The starting design is an antibody Fv modelled against a JAB domain-containing protein from Lachnospiraceae. It sits on a short target helix and the loops nearby, and the heavy chain makes most of the contact.

Target: MEKEHKLKVVSIRLVDDPPLFSKKPLHTSADAVEVIGEELQKYDRELFCILNLRTNGQVINMNIVSTGTLNAALVHPREVFKSAILSNASDIILIHNHPSGNCAPSSLDVQITENLRKCGELLGIPVKDHIIIGSGKAYYSFVENGLLKQTGKSTGMNIAAEKGMNGQTR

Starting design: VH: QVQLQQSGAELVKPGASVKLSCKASGYYSNNEFTNWVRQRPEQGLEWIGWILASVGVAQYNEKFKGKATLTTDTSSSTAYMQLSRLTSEDSAVYFCARHDDETRTFYWGQGTLVTVSA VL: DIVMTQSPATLSVTPGDRVSLSCRASQSIGKKLHWYQQKSHESPRLLIKYASQLASGIPSRFSGSGSGSDFTLSINSVEPEDVGVYYCQNGSPKKMTFGAGTKLELK

Modelled complex:
């Protein structure tokens, strides 16, 4: 009798976590960014999240990619785009907080964003914006500050105008 | 400790372009911002922009968009600023300065004098 | 952006004078305020970091105080070599954010 040899077979799926709740309707990606931002402001540590979007800019879901001090190993393109690919996202928005309340980007934030932009371009899943959440209503948008090009129908750019948030700009 | 050596003084005619350099030596990280600043005669310090060498990304003061272009050469640890369509208002000393993330202060180059004269 | 306002614009002094230079931030910046000295034809030199910490090699006649939005640079006994322009820097952003400067000159 010959011995059998095993070839492992696997399946891939997303697993739902407890949802974020909003008292306001979640009609746009800007609505979702606000809810995520309010949640992230509760933490004393950095959280890096993505918002997965459909072709029409509608929200699919949100994924928390990493918790703790932001670094390239924890915010690797493989980990960022995993949920985007499995969700069949058209594009994504990056969102993270600075517990200090200062939403100016670090050199690491700029580096990670550019690397993710290049990977998104290659995968056909563009990075629409990167939003850094500070204290109160403070935020920083990479698109508003010219560090990312606007890629069509983005609603992220309306956050400050709609909600009275103070963006850090030029 | 980082030392920044800037290129020598430039005398140029109106309408010309000039490319200034800022070479880092000593302990060096390409993942920190290099800032450029203009100081016109008897004036304060005007921020032009910064560049991050690790990815080549730059941010500009709106006043200097179209005037200044920031680039880097990581193999030589050198940052560059090109100034285009020079006028007499661009006559100034131009500094580069590198951010030190530990102290949140800046290391300064010695400055480059640019004189725009007909 | 947070605006850094320095006063006075010019200060005329005699060697030996005790002087104070003011810097006000339009919003609180905690203690993230740095002071620089720029002598004629030189680049700025760090004097004080984090509002009150004397930088390496800086004479003890220089001191800094303040927090939040109001900061002071003091020179206990001005020497002729202290002539120059003094700038405050908001240390919170990584882009350079300076006040307009205070010129210190001899009478």
């Amino acid at each position: 009798m010959e011995k059998e040899h095993k070839l492992k077979v696997v399946s891939i799926r997303l697993v739902d976590d407890p949802p974020l709740f909003s008292k306001k309707p979640l009609h746009t990606s800007a609505d979702a960014v606000e809810v995520i931002g309010e949640e992230l402001q509760k933490y004393d540590r950095e959280l890096f999240c993505i918002l997965n979007l459909r072709t029409n800019g509608q929200v699919i879901n949100m994924n928390i990619v990493s918790t703790g001090t932001l670094n390239a190993a924890l915010v690797h393109p493989r980990e960022v785009f995993k949920s985007a690919i499995l969700s069949n996202a058209s594009d994504i928005i990056l969102i993270h907080n600075h517990p200090s309340g200062n939403c100016a980007p670090s050199s690491l934030d700029v580096q990670i964003t550019e690397n993710l932009r290049k990977c998104g371009e290659l995968l056909g899943i563009p990075v629409k914006d990167h939003i850094i959440i500070g204290s109160g209503k403070a935020y920083y948008s990479f698109v508003e500050n010219g560090l990312l090009k606007q890629t069509g129908k983005s609603t992220g750019m309306n956050i400050a105008a709609e909600k009275g948030m103070n963006g850090q700009t030029r | 400790q980082v030392q920044l050596q800037q290129s020598g003084a430039e005398l140029v005619k109106p309408g010309a372009s000039v490319k200034l350099s800022c070479k880092a030596s000593g302990y060096y990280s390409n993942n920190e911002f290099t800032n450029w600043v203009r100081q016109r005669p008897e004036q304060g310090l005007e921020w032009i922009g910064w560049i991050l060498a690790s990815v080549g990304v730059a941010q500009y003061n709106e006043k200097f968009k179209g005037k200044a272009t920031l680039t880097t050469d990581t193999s030589s640890s050198t940052a560059y600023m090109q100034l285009s369509r020079l006028t007499s208002e661009d006559s100034a000393v131009y500094f580069c300065a590198r951010h030190d993330d530990e102290t949140r202060t800046f290391y300064w180059g010695q400055g480059t004098l640019v004189t725009v004269s007909a | 952006d947070i605006v850094m306002t320095q006063s006075p614009a010019t200060l005329s002094v005699t060697p030996g004078d005790r002087v104070s230079l003011s810097c006000r931030a339009s919003q609180s910046i905690g203690k993230k305020l740095h002071w620089y000295q720029q002598k004629s034809h030189e680049s700025p030199r760090l004097l004080i970091k984090y509002a009150s910490q004397l930088a390496s090699g800086i004479p003890s006649r220089f001191s800094g105080s303040g927090s939040g939005s109001d900061f002071t640079l003091s020179i206990n006994s001005v020497e002729p070599e202290d002539v120059g322009v003094y700038y405050c820097q908001n240390g919170s952003p990584k882009k350079m954010t300076f006040g307009a400067g205070t010129k210190l000159e001899l009478k």

Residues are numbered sequentially along each chain, not by an antibody scheme. Every structure here, and every gain or loss in binding, comes from computation and has not been measured.

Heavy F33, W50, L52 and V57 gather around target V110, while heavy V55 lies against target Q111 and E114. Polar contacts border this hydrophobic cluster. Heavy N31 hydrogen-bonds to target S107 and Q111, heavy Q59 to target Y140 and the backbone of N145, and the backbone of light S92 to target N102. Each design is made from the baseline, the best sequence so far, and compared with it.

Design 1 swaps light S92N in CDR-L3 and is expected to be a much weaker binder. The serine bonds to target N102 through its backbone, which asparagine could also do in principle, yet the variant has no reliable placement on the target. The larger amide may be hard to accommodate in these surroundings. The starting design remains the baseline.

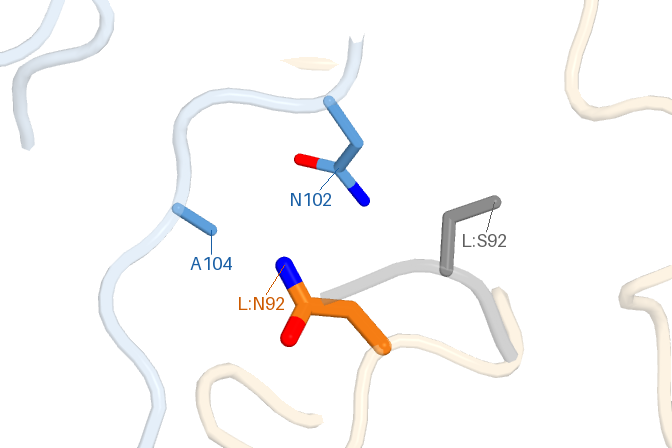
Light S92N is laid onto the earlier pose near target N102 and A104, with the old side chain gray, the new one orange and target residues blue. Throughout, dashed lines are the polar contacts of just the one model drawn; the text goes by what most predictions agree on, which may be fewer bonds.

Design 2 combines heavy E32D and W50Y, and predicted affinity is far lower. Heavy E32, in CDR-H1, has no lasting contact with the target, whereas heavy W50, in CDR-H2, covers target V110 and L147. Tyrosine offers a smaller, more polar ring to those aliphatic side chains. That could explain why the complex becomes uncertain, though the swaps are not tested separately. Both are dropped.

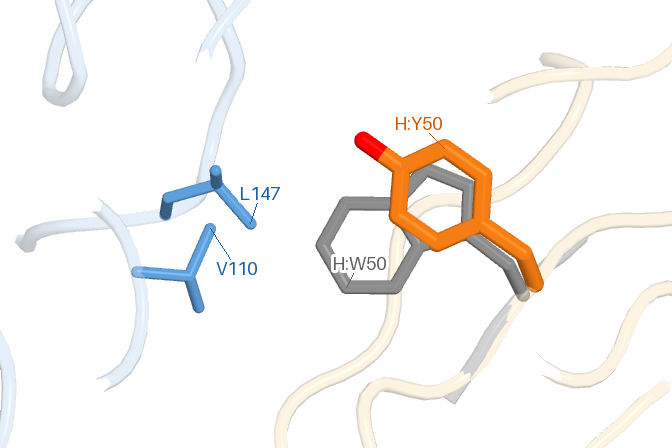
Heavy W50Y is overlaid on the earlier pose beside target V110 and L147.

With heavy F33Y in CDR-H1, design 3 is expected to bind much more weakly. The phenylalanine rests against target S106, S107 and V110. Tyrosine adds only a hydroxyl, but that is enough to leave the binding position unresolved. The ring probably occupies a close-fitting space that does not welcome an extra polar group, and F33 stays.

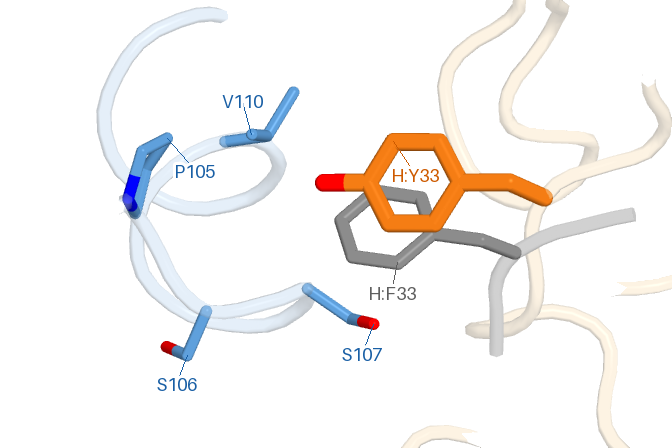
Heavy F33Y is shown with target P105, S106, S107 and V110.

Design 4 pairs light K32G with light S92N, and predicted affinity is higher. Light position 32, in CDR-L1, makes no consistent target contact as either lysine or glycine. Light N92 only grazes target N102 and A104, without the backbone bond that serine made. New hydrogen bonds appear elsewhere, from heavy D101 in CDR-H3 to target S107 and from light Q27 to the backbone of target G167.

Because this design differs from design 1 only by light K32G, the glycine is what makes the difference when N92 is present. Removing a long, charged side chain may let the neighbouring loops settle differently, but whether it would help with S92 is unknown. Both swaps enter the baseline.

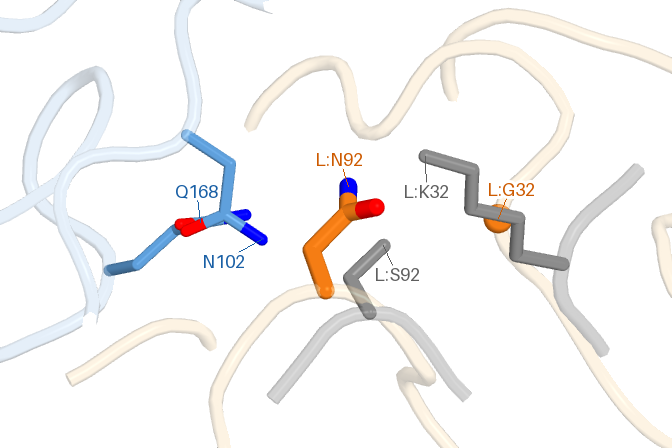
Light S92N and K32G are shown with target N102 and Q168.

Design 5, heavy V55L in CDR-H2, is expected to be a far weaker binder. The valine fits against target Q111 and E114 on the helix surface. Leucine is also hydrophobic, but it reaches farther and branches at a different carbon, and with it no dependable complex emerges. The likely reading is that this spot suits a compact side chain. The baseline keeps valine.

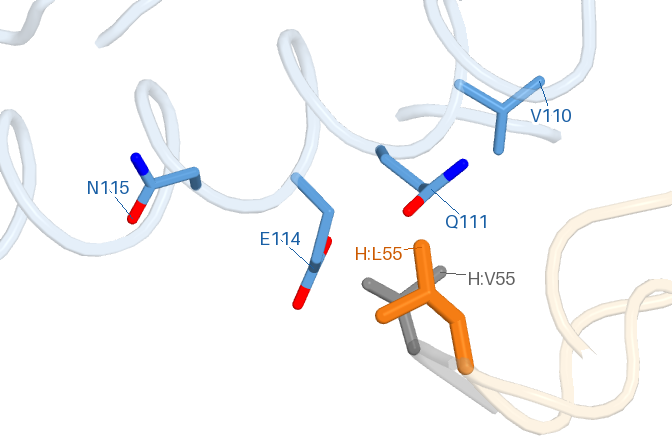
Heavy V55L appears alongside target V110, Q111, E114 and N115.

Design 6 carries heavy F33W and S54A, and its predicted affinity falls steeply. Heavy S54, in CDR-H2, merely brushes target Q111, while heavy F33 is settled against target S106, S107 and V110. The variant cannot be placed with any certainty. Crowding by the larger indole would agree with the tyrosine result, although losing the serine hydroxyl may contribute. Neither swap is kept.

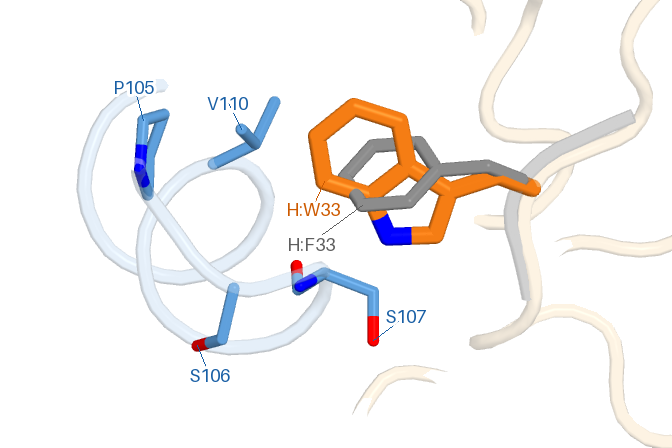
Heavy F33W is drawn against target P105, S106, S107 and V110.

In design 7, heavy V57S in CDR-H2 gives a much lower predicted affinity. The valine touches target V110 and E114. Serine might seem a reasonable partner for a glutamate, but the model no longer settles on a binding arrangement. This suggests that the valine's value lies in its nonpolar surface, which helps to enclose target V110. The swap is discarded.

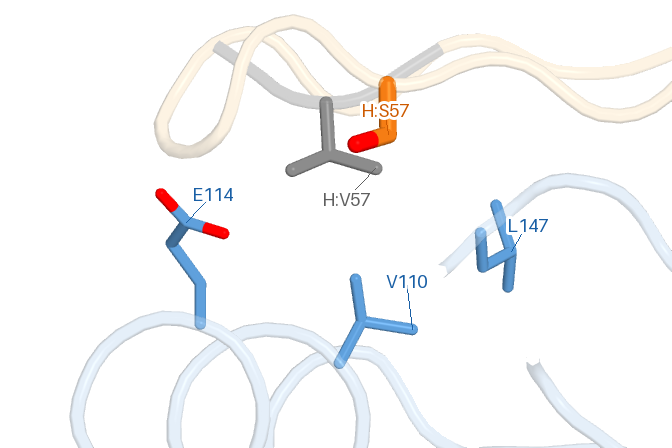
Heavy V57S is shown near target V110, E114 and L147.

Design 8 makes the CDR-H2 swap heavy L52Y and is expected to be a much weaker binder. In the baseline, the leucine lies on target S107 and V110, about one helical turn apart. With tyrosine there is no trustworthy pose to inspect. A long, rigid ring with a polar tip probably cannot fit the space that leucine fills, so the baseline is unchanged.

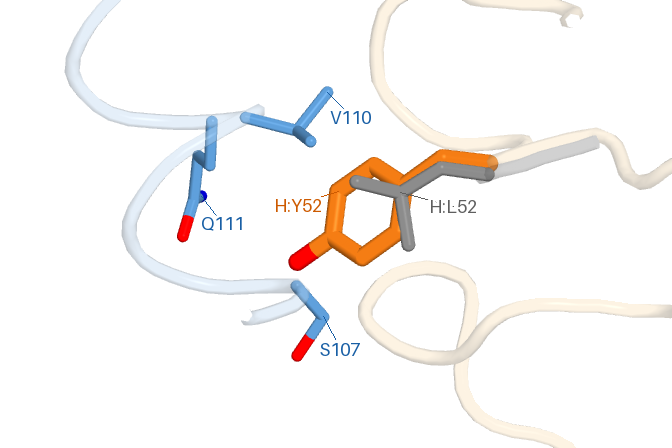
Heavy L52Y is superimposed on the earlier pose with target S107, V110 and Q111.

Predicted affinity for design 9, heavy Q59R, is far lower. This glutamine, at the far end of CDR-H2, hydrogen-bonds to target Y140 and the backbone of N145, and leans on target L147. Arginine is longer, is charged and cannot accept hydrogen bonds with its side chain. Any of these differences might disturb the fit, and the variant's placement is too uncertain to say which. Glutamine is retained.

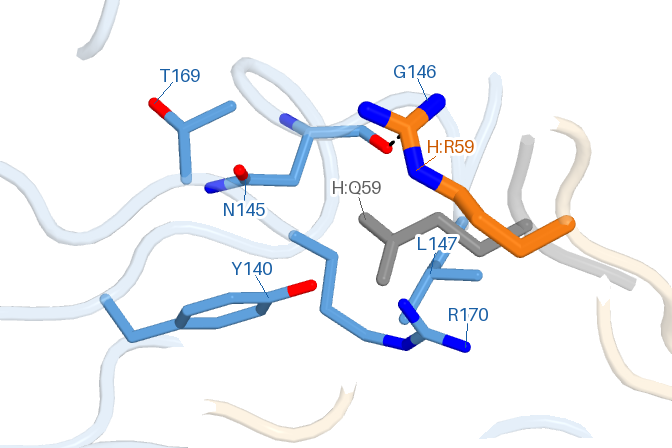
Heavy Q59R is shown among target Y140, N145, G146, L147, T169 and R170.

Design 10 joins heavy F33Y to light S28P and is expected to bind far more weakly. Light S28, in CDR-L1, has no regular target contact, though proline could change the loop's shape. Heavy F33 loses its established fit against target S106, S107 and V110 as the whole pose becomes doubtful. Since F33Y alone behaves this way in design 3, little can be learned about the proline. Neither goes forward.

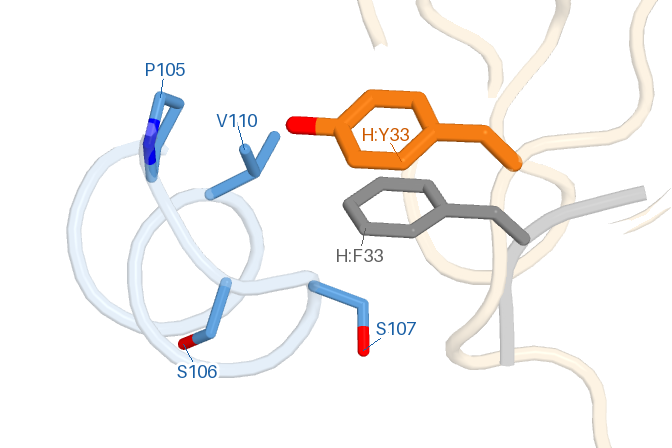
Heavy F33Y is pictured next to target P105, S106, S107 and V110.

Design 11 changes heavy N31F and F33H together, and predicted affinity is much lower. Heavy N31 contacts target S107 and Q111, bonding to the first through its backbone and to the second through its side chain. Phenylalanine cannot make that side-chain bond, and histidine puts a smaller, polar ring beside target V110. No convincing complex results, and either swap could be responsible. The baseline stands.

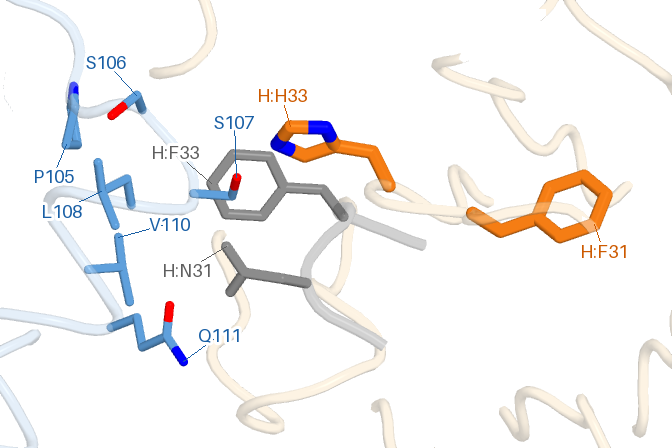
Heavy F33H and N31F are laid onto the earlier pose by target P105, S106, S107, L108, V110 and Q111.

Design 12, with light I29N and N92H, is expected to be a weaker binder. Light position 29 in CDR-L1 stays clear of the target, and H92 gives up the faint contact that N92 has with target N102 and A104. Light Q27 loses its bond to the target G167 backbone, although heavy N31 gains one to target S107. An isoleucine at this position commonly anchors CDR-L1, so a polar replacement may loosen the loop, but the two effects cannot be separated. Both swaps are set aside.

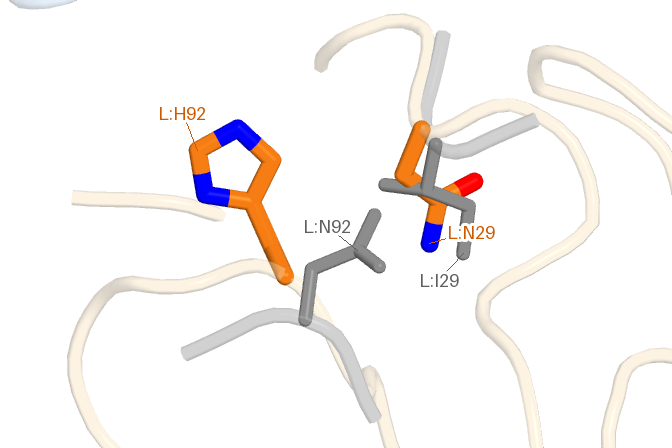
Light N92H and I29N are shown with the old binder laid onto the new pose and no target residue near enough to draw.

For design 13, heavy N31K and Q59N, predicted affinity is lower. Heavy K31 keeps the backbone bond to target S107 but loses the asparagine's other contacts, including its bond to target Q111. Heavy N59 still reaches the target N145 backbone and L147, but not Y140, plausibly because it is a carbon shorter. A new bond from heavy S54 to target Q111 accompanies the loss of the one from light Q27 to target G167. The pose survives with a thinner polar rim, and the pair is not adopted.

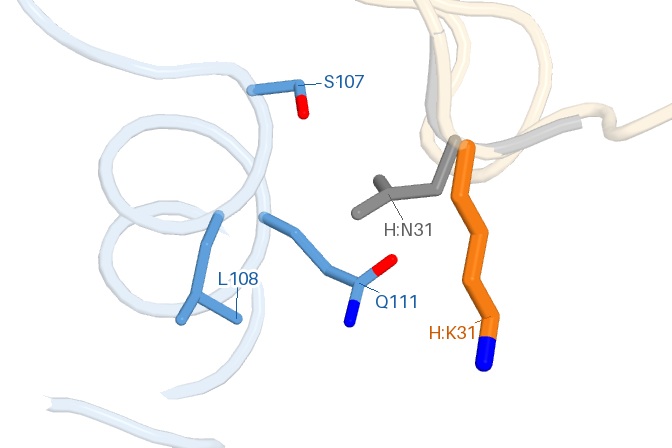
Heavy N31K is shown beside target S107, L108 and Q111.

Design 14 introduces heavy Y28D in CDR-H1 and is expected to be a stronger binder. Neither residue makes sustained contact with the target, so the effect appears indirect. Heavy D101 gains a hydrogen bond to the backbone of target S107, near the start of the helix, where exposed backbone amides often suit a carboxylate. Meanwhile heavy N31 loses its packing against target S107 and its bond to Q111, and light Q27 releases target G167. This mixed exchange does not clearly explain the gain. Design 14 becomes the baseline.

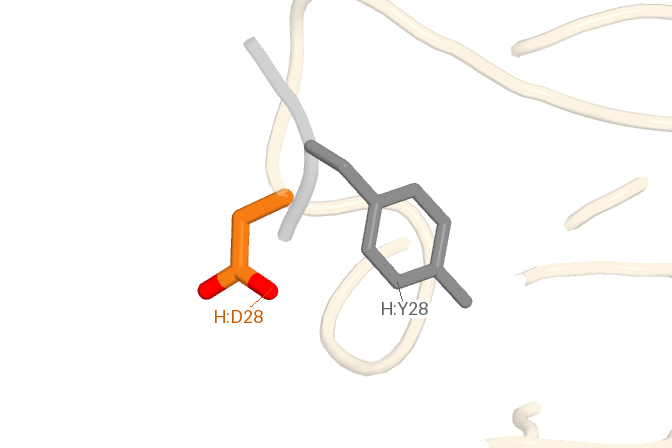
Heavy Y28D is shown with no target residue close enough to include.

Design 15 is heavy F106Y in CDR-H3, and predicted affinity goes down. Neither ring engages the target directly, but the pose shifts and heavy R104 loses the hydrogen bond it makes in the baseline to the backbone of target A104. The added hydroxyl may alter how the base of the loop sits within the Fv. The phenylalanine stays.

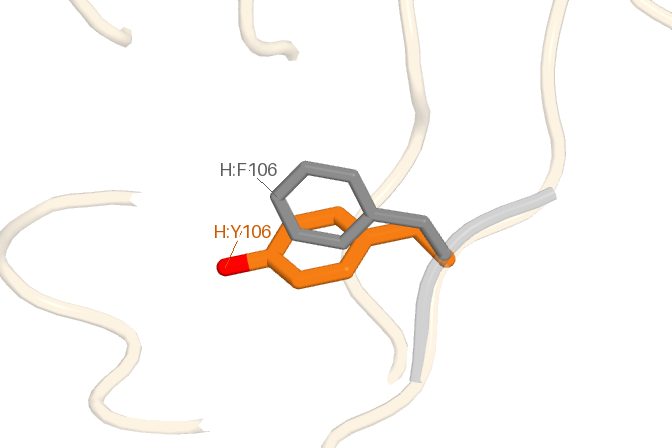
Heavy F106Y is displayed without target residues, as none lies within drawing range.

With light K94I in CDR-L3, design 16 is expected to be a stronger binder. The lysine bonds to the backbone of target Y139 and lies along Y140, whereas the isoleucine rests on target P105. Light N92 gains a backbone bond to target N102, and light P93 loses contact with target A104. A branched hydrocarbon suits the proline ring, and this contact, along with the apparent reseating of the loop, seems to outweigh the lost lysine bond. The swap joins the baseline.

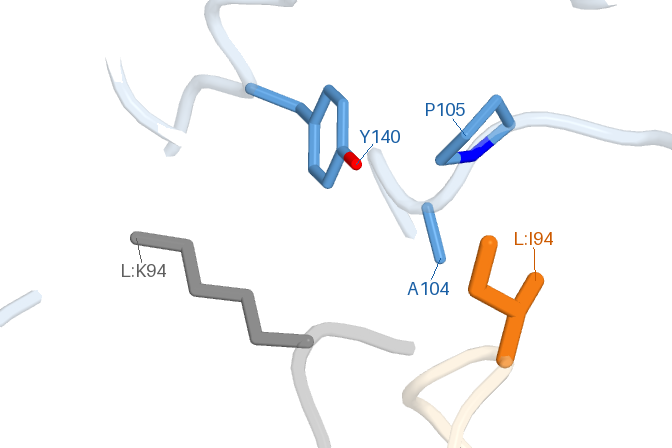
Light K94I is shown with target A104, P105 and Y140, the old binder laid onto the new pose.

Design 17 swaps heavy F33S and is expected to be a far weaker binder. Serine removes the ring that covers target S106, S107 and V110, and the pose becomes unreliable. Since both the larger tyrosine and the smaller serine fare badly as single swaps, the site seems to need phenylalanine's particular shape and nonpolar character. The swap is not kept.

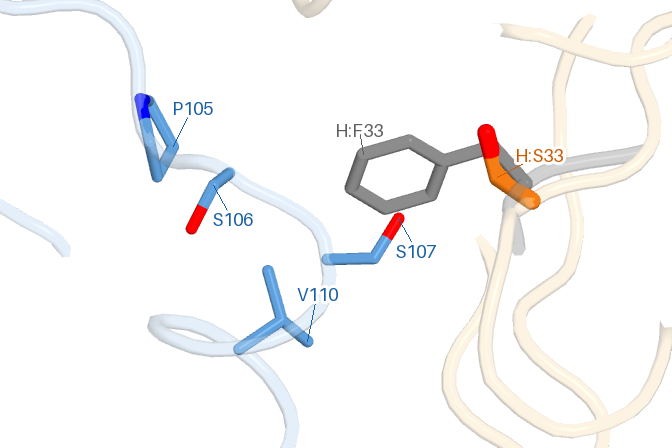
Heavy F33S is shown facing target P105, S106, S107 and V110.

The best design overall is design 16, which carries heavy Y28D and light K32G, S92N and K94I. Its interface is modelled with confidence, and its predicted affinity is far higher than that of the start.

Final design: VH: QVQLQQSGAELVKPGASVKLSCKASGYDSNNEFTNWVRQRPEQGLEWIGWILASVGVAQYNEKFKGKATLTTDTSSSTAYMQLSRLTSEDSAVYFCARHDDETRTFYWGQGTLVTVSA VL: DIVMTQSPATLSVTPGDRVSLSCRASQSIGKGLHWYQQKSHESPRLLIKYASQLASGIPSRFSGSGSGSDFTLSINSVEPEDVGVYYCQNGNPIKMTFGAGTKLELK

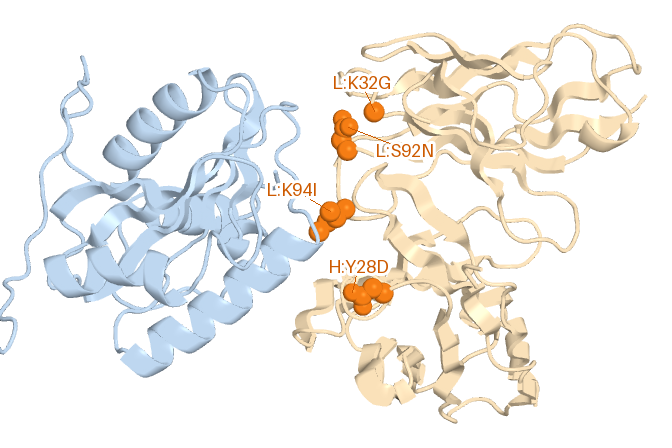
The final complex has the target in pale blue, the binder in pale orange and the side chains that differ from the start as orange spheres.

For this target, the predictions favor a closely fitted hydrophobic cluster around V110 and the adjoining helix surface. That means phenylalanine at heavy 33, leucine at heavy 52 and compact valines at heavy 55 and 57, with tryptophan at heavy 50 extending to target L147. Added bulk or polarity here is best avoided, even when the swap looks conservative.

Around the cluster, they favor hydrogen bonds from heavy D101 and the heavy N31 backbone to target S107, from heavy R104 to the target A104 backbone, and from the light N92 backbone to target N102. Heavy 59 does better as a neutral glutamine reaching target N145 and L147 than as arginine, and light 94 does better as a hydrophobic isoleucine against target P105 than as lysine. Away from direct contact, the predictions favor aspartate at heavy 28, phenylalanine over tyrosine at heavy 106, and glycine at light 32 whenever light 92 is asparagine.